The starting design is an antibody Fv that sits across helices and adjoining loops of a transposase-like protein from Pseudomonadota. All structures and binding changes described here are computational predictions, not experimental observations.

Target sequence: MSKTTKKFSPEVRDRAIRMVLDHEAEHPSRWAAVSSIAAKIGYSRATLHEWVKKTEVAEPAMAA

Starting design, numbered sequentially along each chain: VH: QVQLQQPGAELVKPGASVKMSCKASGYTFTDHDITWVKQRPGQGLEWIGDIYPGDSLTNYNEKFKSKATLTVDTSSSTAYMQLRSLTSEDSAVYYCARFTISDGPDDYVTYYWGQGTSVTVSS VL: DIVLTQSPVSLAVSLGQRATISCRASESVGDDLFDGMYWYQQKPGQAPKLLIYRASNLESGIPARFSGSGSRTDFTLTIHPVEADDVATYYCQQDFFYPLTFGGGTKLEIK

A model of the two together, with the target as the first chain:
């Protein structure tokens, strides 16, 4: 019986969001940046994209 | 409008391979990933994996890593899935789907599904 | 992998009444920002059709008699009032963790 349990990690979320925002300009689109990062962290790309969007709504000055 | 066109049916023999197509139109193919889903008759749905055509990055369900290979041809806006070493357990309908998330302030999600390819493995 | 358990497996509801379908996840499929839960309708011979995204958001073109609620591990799809066109199988799906996983389905019939 597997003991593996998936858990939300705020630290992984915060790091993933920062990686997308800090490296977005190196990619053709937001989706490309999200795609390159999401697979490495075990969350779906939809999750990472939503995290980034909601962070930008909460901190609009950083999105400029 | 977004469309994903799949062939309707494939009849194949045990032990063979099949490669099925998912031709995309109505959007920029390299901007969104393509997801593949299996549904056996009278049973639920299983996620096989996805592929981002912009860089061909794939994510596979471990259950399908030895069975399926996902590829894209960006020049024809077509995604492909190859199934190998076919058995009766592989008889199913296989869907491709495009997942969309808005990049703007509007918060919406849209999935576009192909009509499915019915694969029958007959001995 | 996240296991999604739907209940009931099937139900029969009179026209105009309320249908309630439950989906329970083996682990939380959300956080303090959102839940990665989706609901689909599937009729025989057709692809799944998205009804509800991120637990409670109604997809464009879907009638308002469909609604979703819940969070984290416990989610509900509600259909009220039930119409004849709602005869179908309904699936929940989590899109929060890889691998993406689906519930086993709930068949809705009119009695």
């Amino acid at each position: 019986m597997s003991k593996t349990t998936k858990k939300f990690s705020p630290e992984v979320r915060d790091r993933a969001i920062r990686m997308v925002l800090d490296h977005e300009a190196e990619h053709p689109s937001r989706w490309a940046a999200v795609s390159s990062i999401a697979a490495k962290i075990g969350y779906s790309r939809a999750t990472l994209h939503e995290w980034v969007k909601k962070t930008e709504v909460a901190e609009p000055a950083m999105a400029a | 409008q977004v469309q994903l066109q799949q062939p309707g049916a494939e009849l194949v023999k045990p032990g063979a391979s099949v490669k099925m197509s998912c031709k995309a139109s109505g959007y920029t193919f390299t901007d969104h990933d393509i997801t593949w889903v299996k549904q056996r008759p009278g049973q639920g749905l299983e996620w096989i994996g996805d592929i981002y055509p912009g860089d061909s990055l794939t994510n596979y369900n471990e259950k399908f890593k030895s069975k399926a290979t996902l590829t894209v041809d960006t020049s024809s806006s077509t995604a492909y899935m190859q199934l190998r070493s076919l058995t009766s357990e592989d008889s199913a309908v296989y869907y491709c789907a495009r997942f969309t998330i808005s990049d703007g302030p509007d918060d919406y999600v849209t999935y576009y599904w192909g009509q499915g390819t019915s694969v029958t493995v007959s001995s | 992998d996240i296991v999604l358990t739907q209940s009931p497996v099937s139900l029969a509801v009179s026209l105009g009444q309320r249908a309630t379908i439950s989906c329970r996840a083996s682990e939380s499929v959300g956080d303090d920002l959102f839940d990665g839960m989706y609901w689909y309708q599937q009729k025989p011979g057709q692809a799944p059709k998205l009804l509800i995204y991120r637990a409670s958001n109604l997809e464009s073109g879907i009638p308002a008699r469909f609604s979703g609620s819940g969070s984290r591990t416990d989610f509900t799809l509600t259909i009220h009032p039930v119409e004849a066109d709602d005869v179908a199988t309904y699936y929940c799906q989590q899109d929060f963790f890889y691998p993406l996983t689906f519930g086993g389905g709930t068949k809705l019939e009119i009695k």

Heavy-chain Asp33 forms a salt bridge with target Arg45, heavy-chain Phe99 and Ile101 rest against target Trp31 and Ala46, and the CDR-H3 backbone hydrogen-bonds to target Lys53. Light-chain Asp31 and Asp32 pair with target Arg13, while CDR-L3 runs along the target loop from Gly42 to Ser44.

The first candidate has arginine in place of light-chain Asp31 and histidine in place of light-chain Phe96. It underperforms badly in silico. The aspartate pairs with target Arg13, and the phenylalanine covers target Tyr43 and Thr47, but the new residues cannot be placed reliably. Repulsion between arginines is a plausible, unisolated cause. The starting design remains the template, the best design so far.

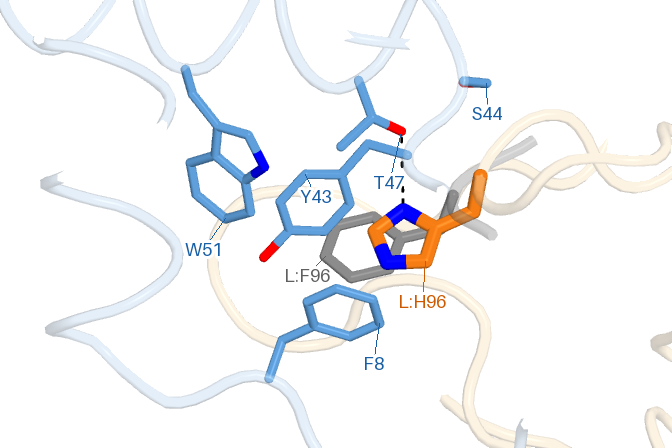
Histidine (orange) in place of light-chain Phe96 (gray), with target Phe8, Tyr43, Ser44, Thr47 and Trp51 in blue. The close-ups each come from a single predicted structure, whose polar contacts are dashed; the description keeps to bonds found in a majority of the models.

Glutamate in place of heavy-chain Asp50, with asparagine in place of light-chain Asp95, is predicted to strengthen binding. Asp50 has no lasting target contact, whereas glutamate, a methylene longer, reaches a salt bridge with target Arg45. The asparagine keeps the hydrogen bonds to target Ser44 and adds a backbone-mediated one to target Thr47. Either gain could be responsible, and both substitutions enter the template.

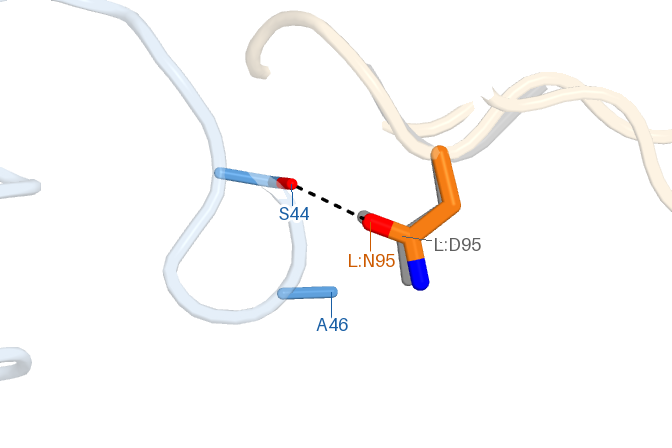
Asparagine in place of light-chain Asp95, beside target Ser44 and Ala46.

With glutamate in place of heavy-chain Asp55, the next candidate outperforms the template in silico and replaces it. The CDR-H2 aspartate only grazes target Ala32; glutamate also brushes target His27 and Pro28. Extra reach may help, although such light contacts hardly explain the gain.

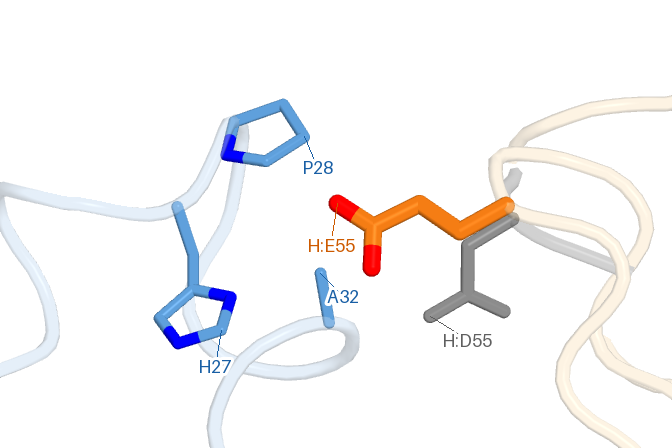
Glutamate in place of heavy-chain Asp55, near target His27, Pro28 and Ala32.

Arginine in place of heavy-chain Asp106, together with glycine in place of light-chain Tyr38, is predicted to weaken binding, and neither is kept. Arginine preserves the backbone hydrogen bond to target Lys53, but heavy-chain Ser102 loses its side-chain bond to that lysine. Glycine gives up a faint contact with target Ala46. Added positive charge near the lysine, or loss of a ring that may support the binder's loops, could account for the decline.

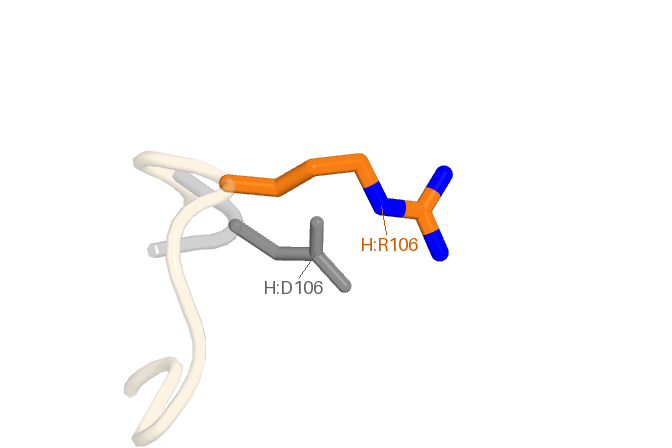
Arginine in place of heavy-chain Asp106, with no target residue close enough to show.

A candidate with isoleucine in place of heavy-chain Leu57 and threonine in place of light-chain Phe34 outperforms in silico. Isoleucine keeps leucine's contacts with target Ser35, Ser36 and Arg45. The phenylalanine lies against target Thr47, Glu50, Trp51 and Lys54, while threonine meets only Glu50. However, light-chain Asp31 and Leu33 now settle against target Trp51, and Leu33 gains a backbone hydrogen bond to target Lys54. A smaller residue may let CDR-L1 fit more closely, though neither substitution is tested alone. Both are carried forward.

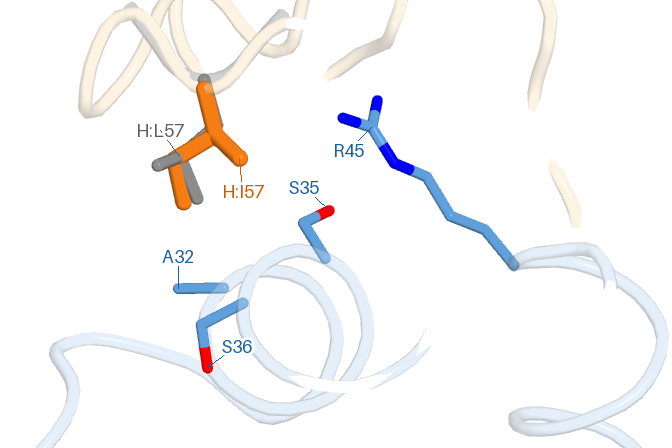
Isoleucine in place of heavy-chain Leu57, among target Ala32, Ser35, Ser36 and Arg45.

Combining tyrosine in place of heavy-chain Ser102 with isoleucine in place of light-chain Tyr38 is predicted to weaken binding, so the template stands. Serine hydrogen-bonds to target His49 and Lys53, whereas the bulky tyrosine merely skims Lys53. Isoleucine loses the marginal contact with target Ala46. The lost hydrogen bonds are conspicuous, but the pairing leaves the cause open.

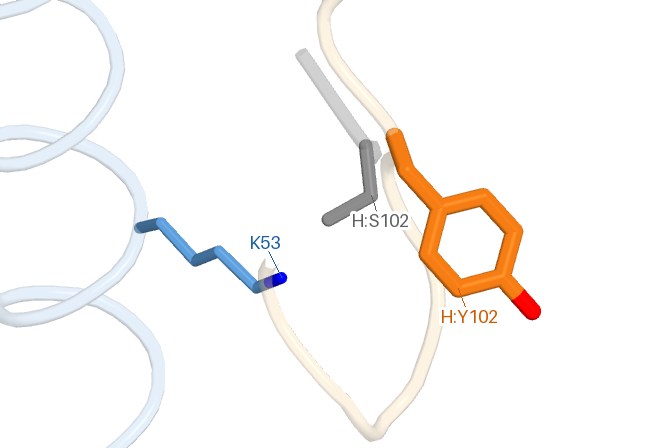
Tyrosine in place of heavy-chain Ser102, beside target Lys53.

Next come isoleucine in place of heavy-chain Tyr52 and methionine in place of light-chain Phe97. This candidate underperforms in silico and is set aside. Isoleucine trades the ring's contacts with target Trp31, Ala32 and Ser35 for contact with target Arg45, while methionine retains target Lys6, Lys7 and Tyr43 as partners. Heavy-chain Ile57 and Ser102 also lose hydrogen bonds to target Arg45 and Lys53, respectively. Either the branched isoleucine or the flexible methionine may fit less well than the ring it replaces.

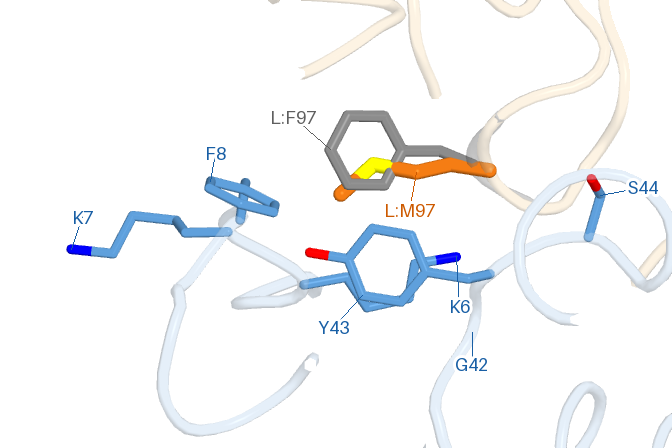
Methionine in place of light-chain Phe97, with target Lys6 to Phe8 and Gly42 to Ser44.

Serine in place of heavy-chain Thr100 leaves predicted binding about the same and is not adopted. Neither residue engages the target consistently, which suggests that threonine's methyl group contributes little.

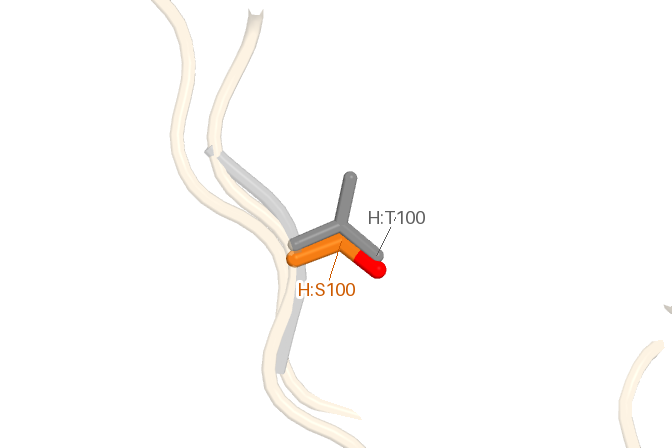
Serine in place of heavy-chain Thr100, with no target residue near enough to draw.

Tyrosine in place of heavy-chain Ile51, paired with leucine in place of light-chain Asp32, is predicted to weaken binding sharply. Both isoleucine and tyrosine only graze target Arg45, although neighbouring heavy-chain Tyr52 loses contact with target Ser35. Leucine forfeits the salt bridge to target Arg13 and finds no stable partner. The missing charge probably matters, and the larger ring may also disturb CDR-H2. Both substitutions are dropped.

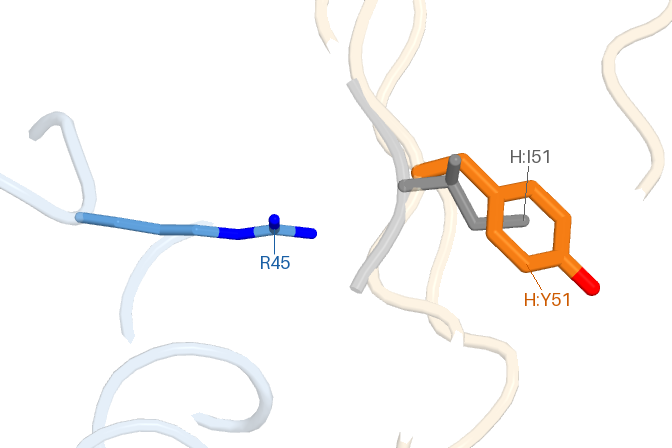
Tyrosine in place of heavy-chain Ile51, near target Arg45.

Glycine in place of light-chain Asp32, on its own, underperforms in silico and is discarded. The salt bridge to target Arg13 disappears, and light-chain Leu33 loses its packing against target Arg13, Trp51 and Lys54. A new hydrogen bond from light-chain Thr34 to target Lys54 evidently fails to compensate. The aspartate seems to supply both a complementary charge and an anchor for its loop.

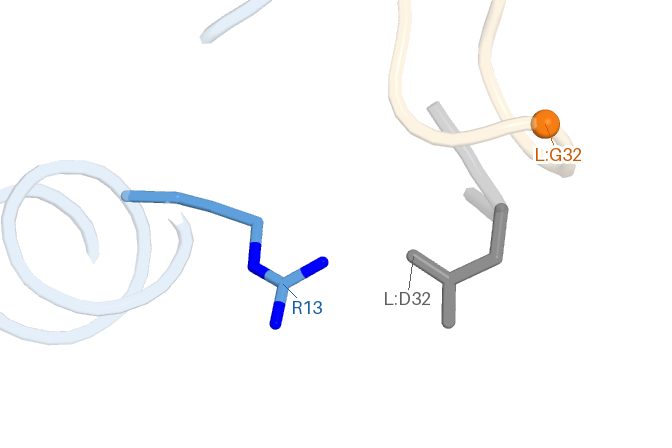
Glycine in place of light-chain Asp32, beside target Arg13.

Serine in place of light-chain Asn95 is predicted to weaken binding. The backbone-mediated bonds to target Ser44 and Thr47 persist, but the side-chain hydrogen bond to Ser44 is lost. Serine is probably too short to span a gap that both aspartate and asparagine bridge. The template keeps asparagine.

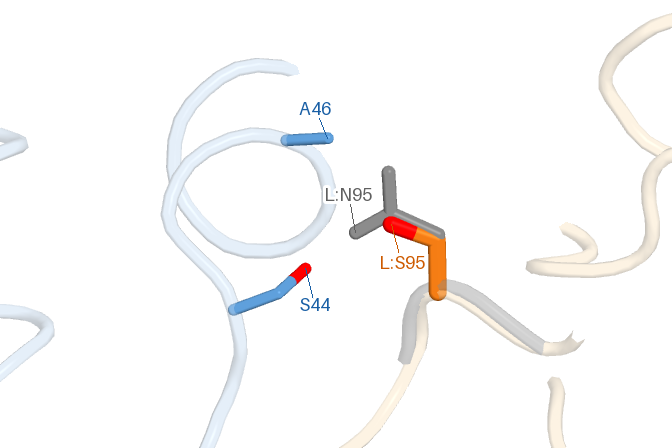
Serine in place of light-chain Asn95, with target Ser44 and Ala46.

With serine in place of heavy-chain Gly104, computed binding is essentially unchanged, and glycine stays. Either residue offers a backbone hydrogen bond to target Lys53. Around that lysine, heavy-chain Asp107 gains a salt bridge while heavy-chain Ser102 and Asp106 give up hydrogen bonds, changes that may offset one another.

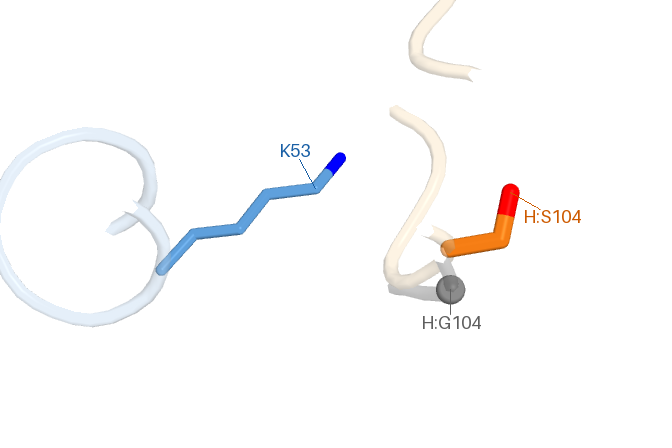
Serine in place of heavy-chain Gly104, near target Lys53.

Glutamate in place of heavy-chain Tyr52 roughly matches the template in silico and is not retained. It keeps contact with target Ala32 and Ser35 but not target Trp31. Compensation may come from heavy-chain Glu55, which now hydrogen-bonds to target His27, and heavy-chain Ile57, which reaches target Ala32. An aromatic ring thus appears dispensable here.

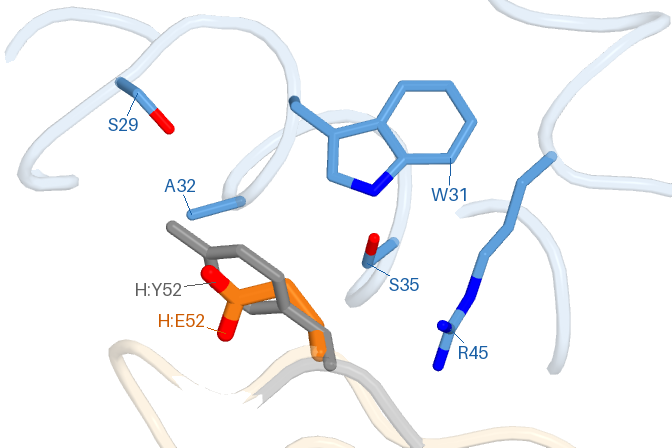
Glutamate in place of heavy-chain Tyr52, among target Ser29, Trp31, Ala32, Ser35 and Arg45.

Aspartate in place of heavy-chain Ser102 makes little difference to predicted binding, and the template holds. Serine's hydrogen bonds to target His49 and Lys53 give way to a glancing contact with the lysine. Either those bonds matter little or charge attraction makes up for them, so their loss need not explain the earlier result with tyrosine here.

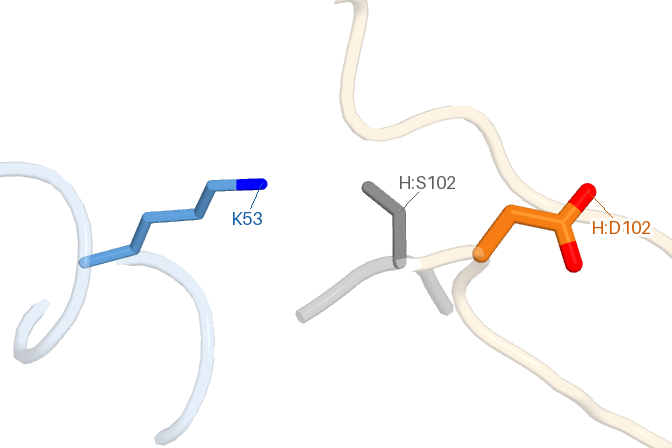
Aspartate in place of heavy-chain Ser102, beside target Lys53.

Phenylalanine in place of heavy-chain Tyr52 is about neutral in silico, and tyrosine remains. Both rings lie against target Trp31, Ala32 and Ser35, implying that the hydroxyl adds little.

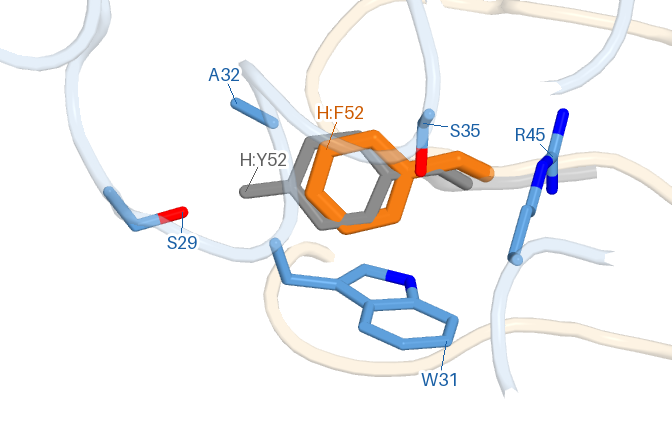
Phenylalanine in place of heavy-chain Tyr52, with target Ser29, Trp31, Ala32, Ser35 and Arg45.

The best design overall combines heavy-chain Glu50, Glu55 and Ile57 with light-chain Thr34 and Asn95. It far outperforms the starting design in silico, and its interface is modelled with confidence.

Final design: VH: QVQLQQPGAELVKPGASVKMSCKASGYTFTDHDITWVKQRPGQGLEWIGEIYPGESITNYNEKFKSKATLTVDTSSSTAYMQLRSLTSEDSAVYYCARFTISDGPDDYVTYYWGQGTSVTVSS VL: DIVLTQSPVSLAVSLGQRATISCRASESVGDDLTDGMYWYQQKPGQAPKLLIYRASNLESGIPARFSGSGSRTDFTLTIHPVEADDVATYYCQQNFFYPLTFGGGTKLEIK

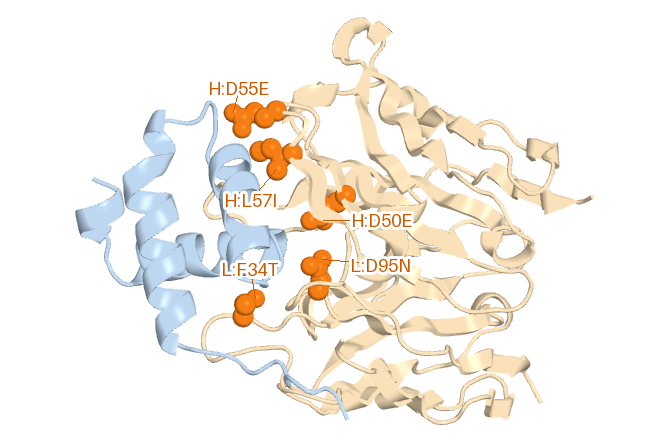
The final complex, with the target pale blue, the binder pale orange and the side chains that differ from the start as orange spheres.

For this target, the predictions favor acidic side chains that reach its arginines: heavy-chain Asp33 and Glu50 for target Arg45, and light-chain Asp31 and Asp32 for target Arg13. Hydrophobic residues complete the modelled interface, with heavy-chain Phe99 and Ile101 on target Trp31, light-chain Leu33 on target Trp51, and the aromatic light-chain Phe96, Phe97 and Tyr98 around target Tyr43. Also favored are glutamate at heavy-chain position 55, a side chain at light-chain position 95 long enough to hydrogen-bond to target Ser44, and the combination of light-chain Thr34 with heavy-chain Ile57.

Heavy-chain positions 52, 100, 102 and 104 tolerate the substitutions tested singly, without predicted gain. The clearest things to avoid are removing the acid at light-chain position 32 and shortening light-chain Asn95 to serine. Reversing the charge of light-chain Asp31 or heavy-chain Asp106, enlarging heavy-chain Ile51, and replacing light-chain Tyr38, Phe96 or Phe97 also warrant caution, although that evidence comes only from paired substitutions.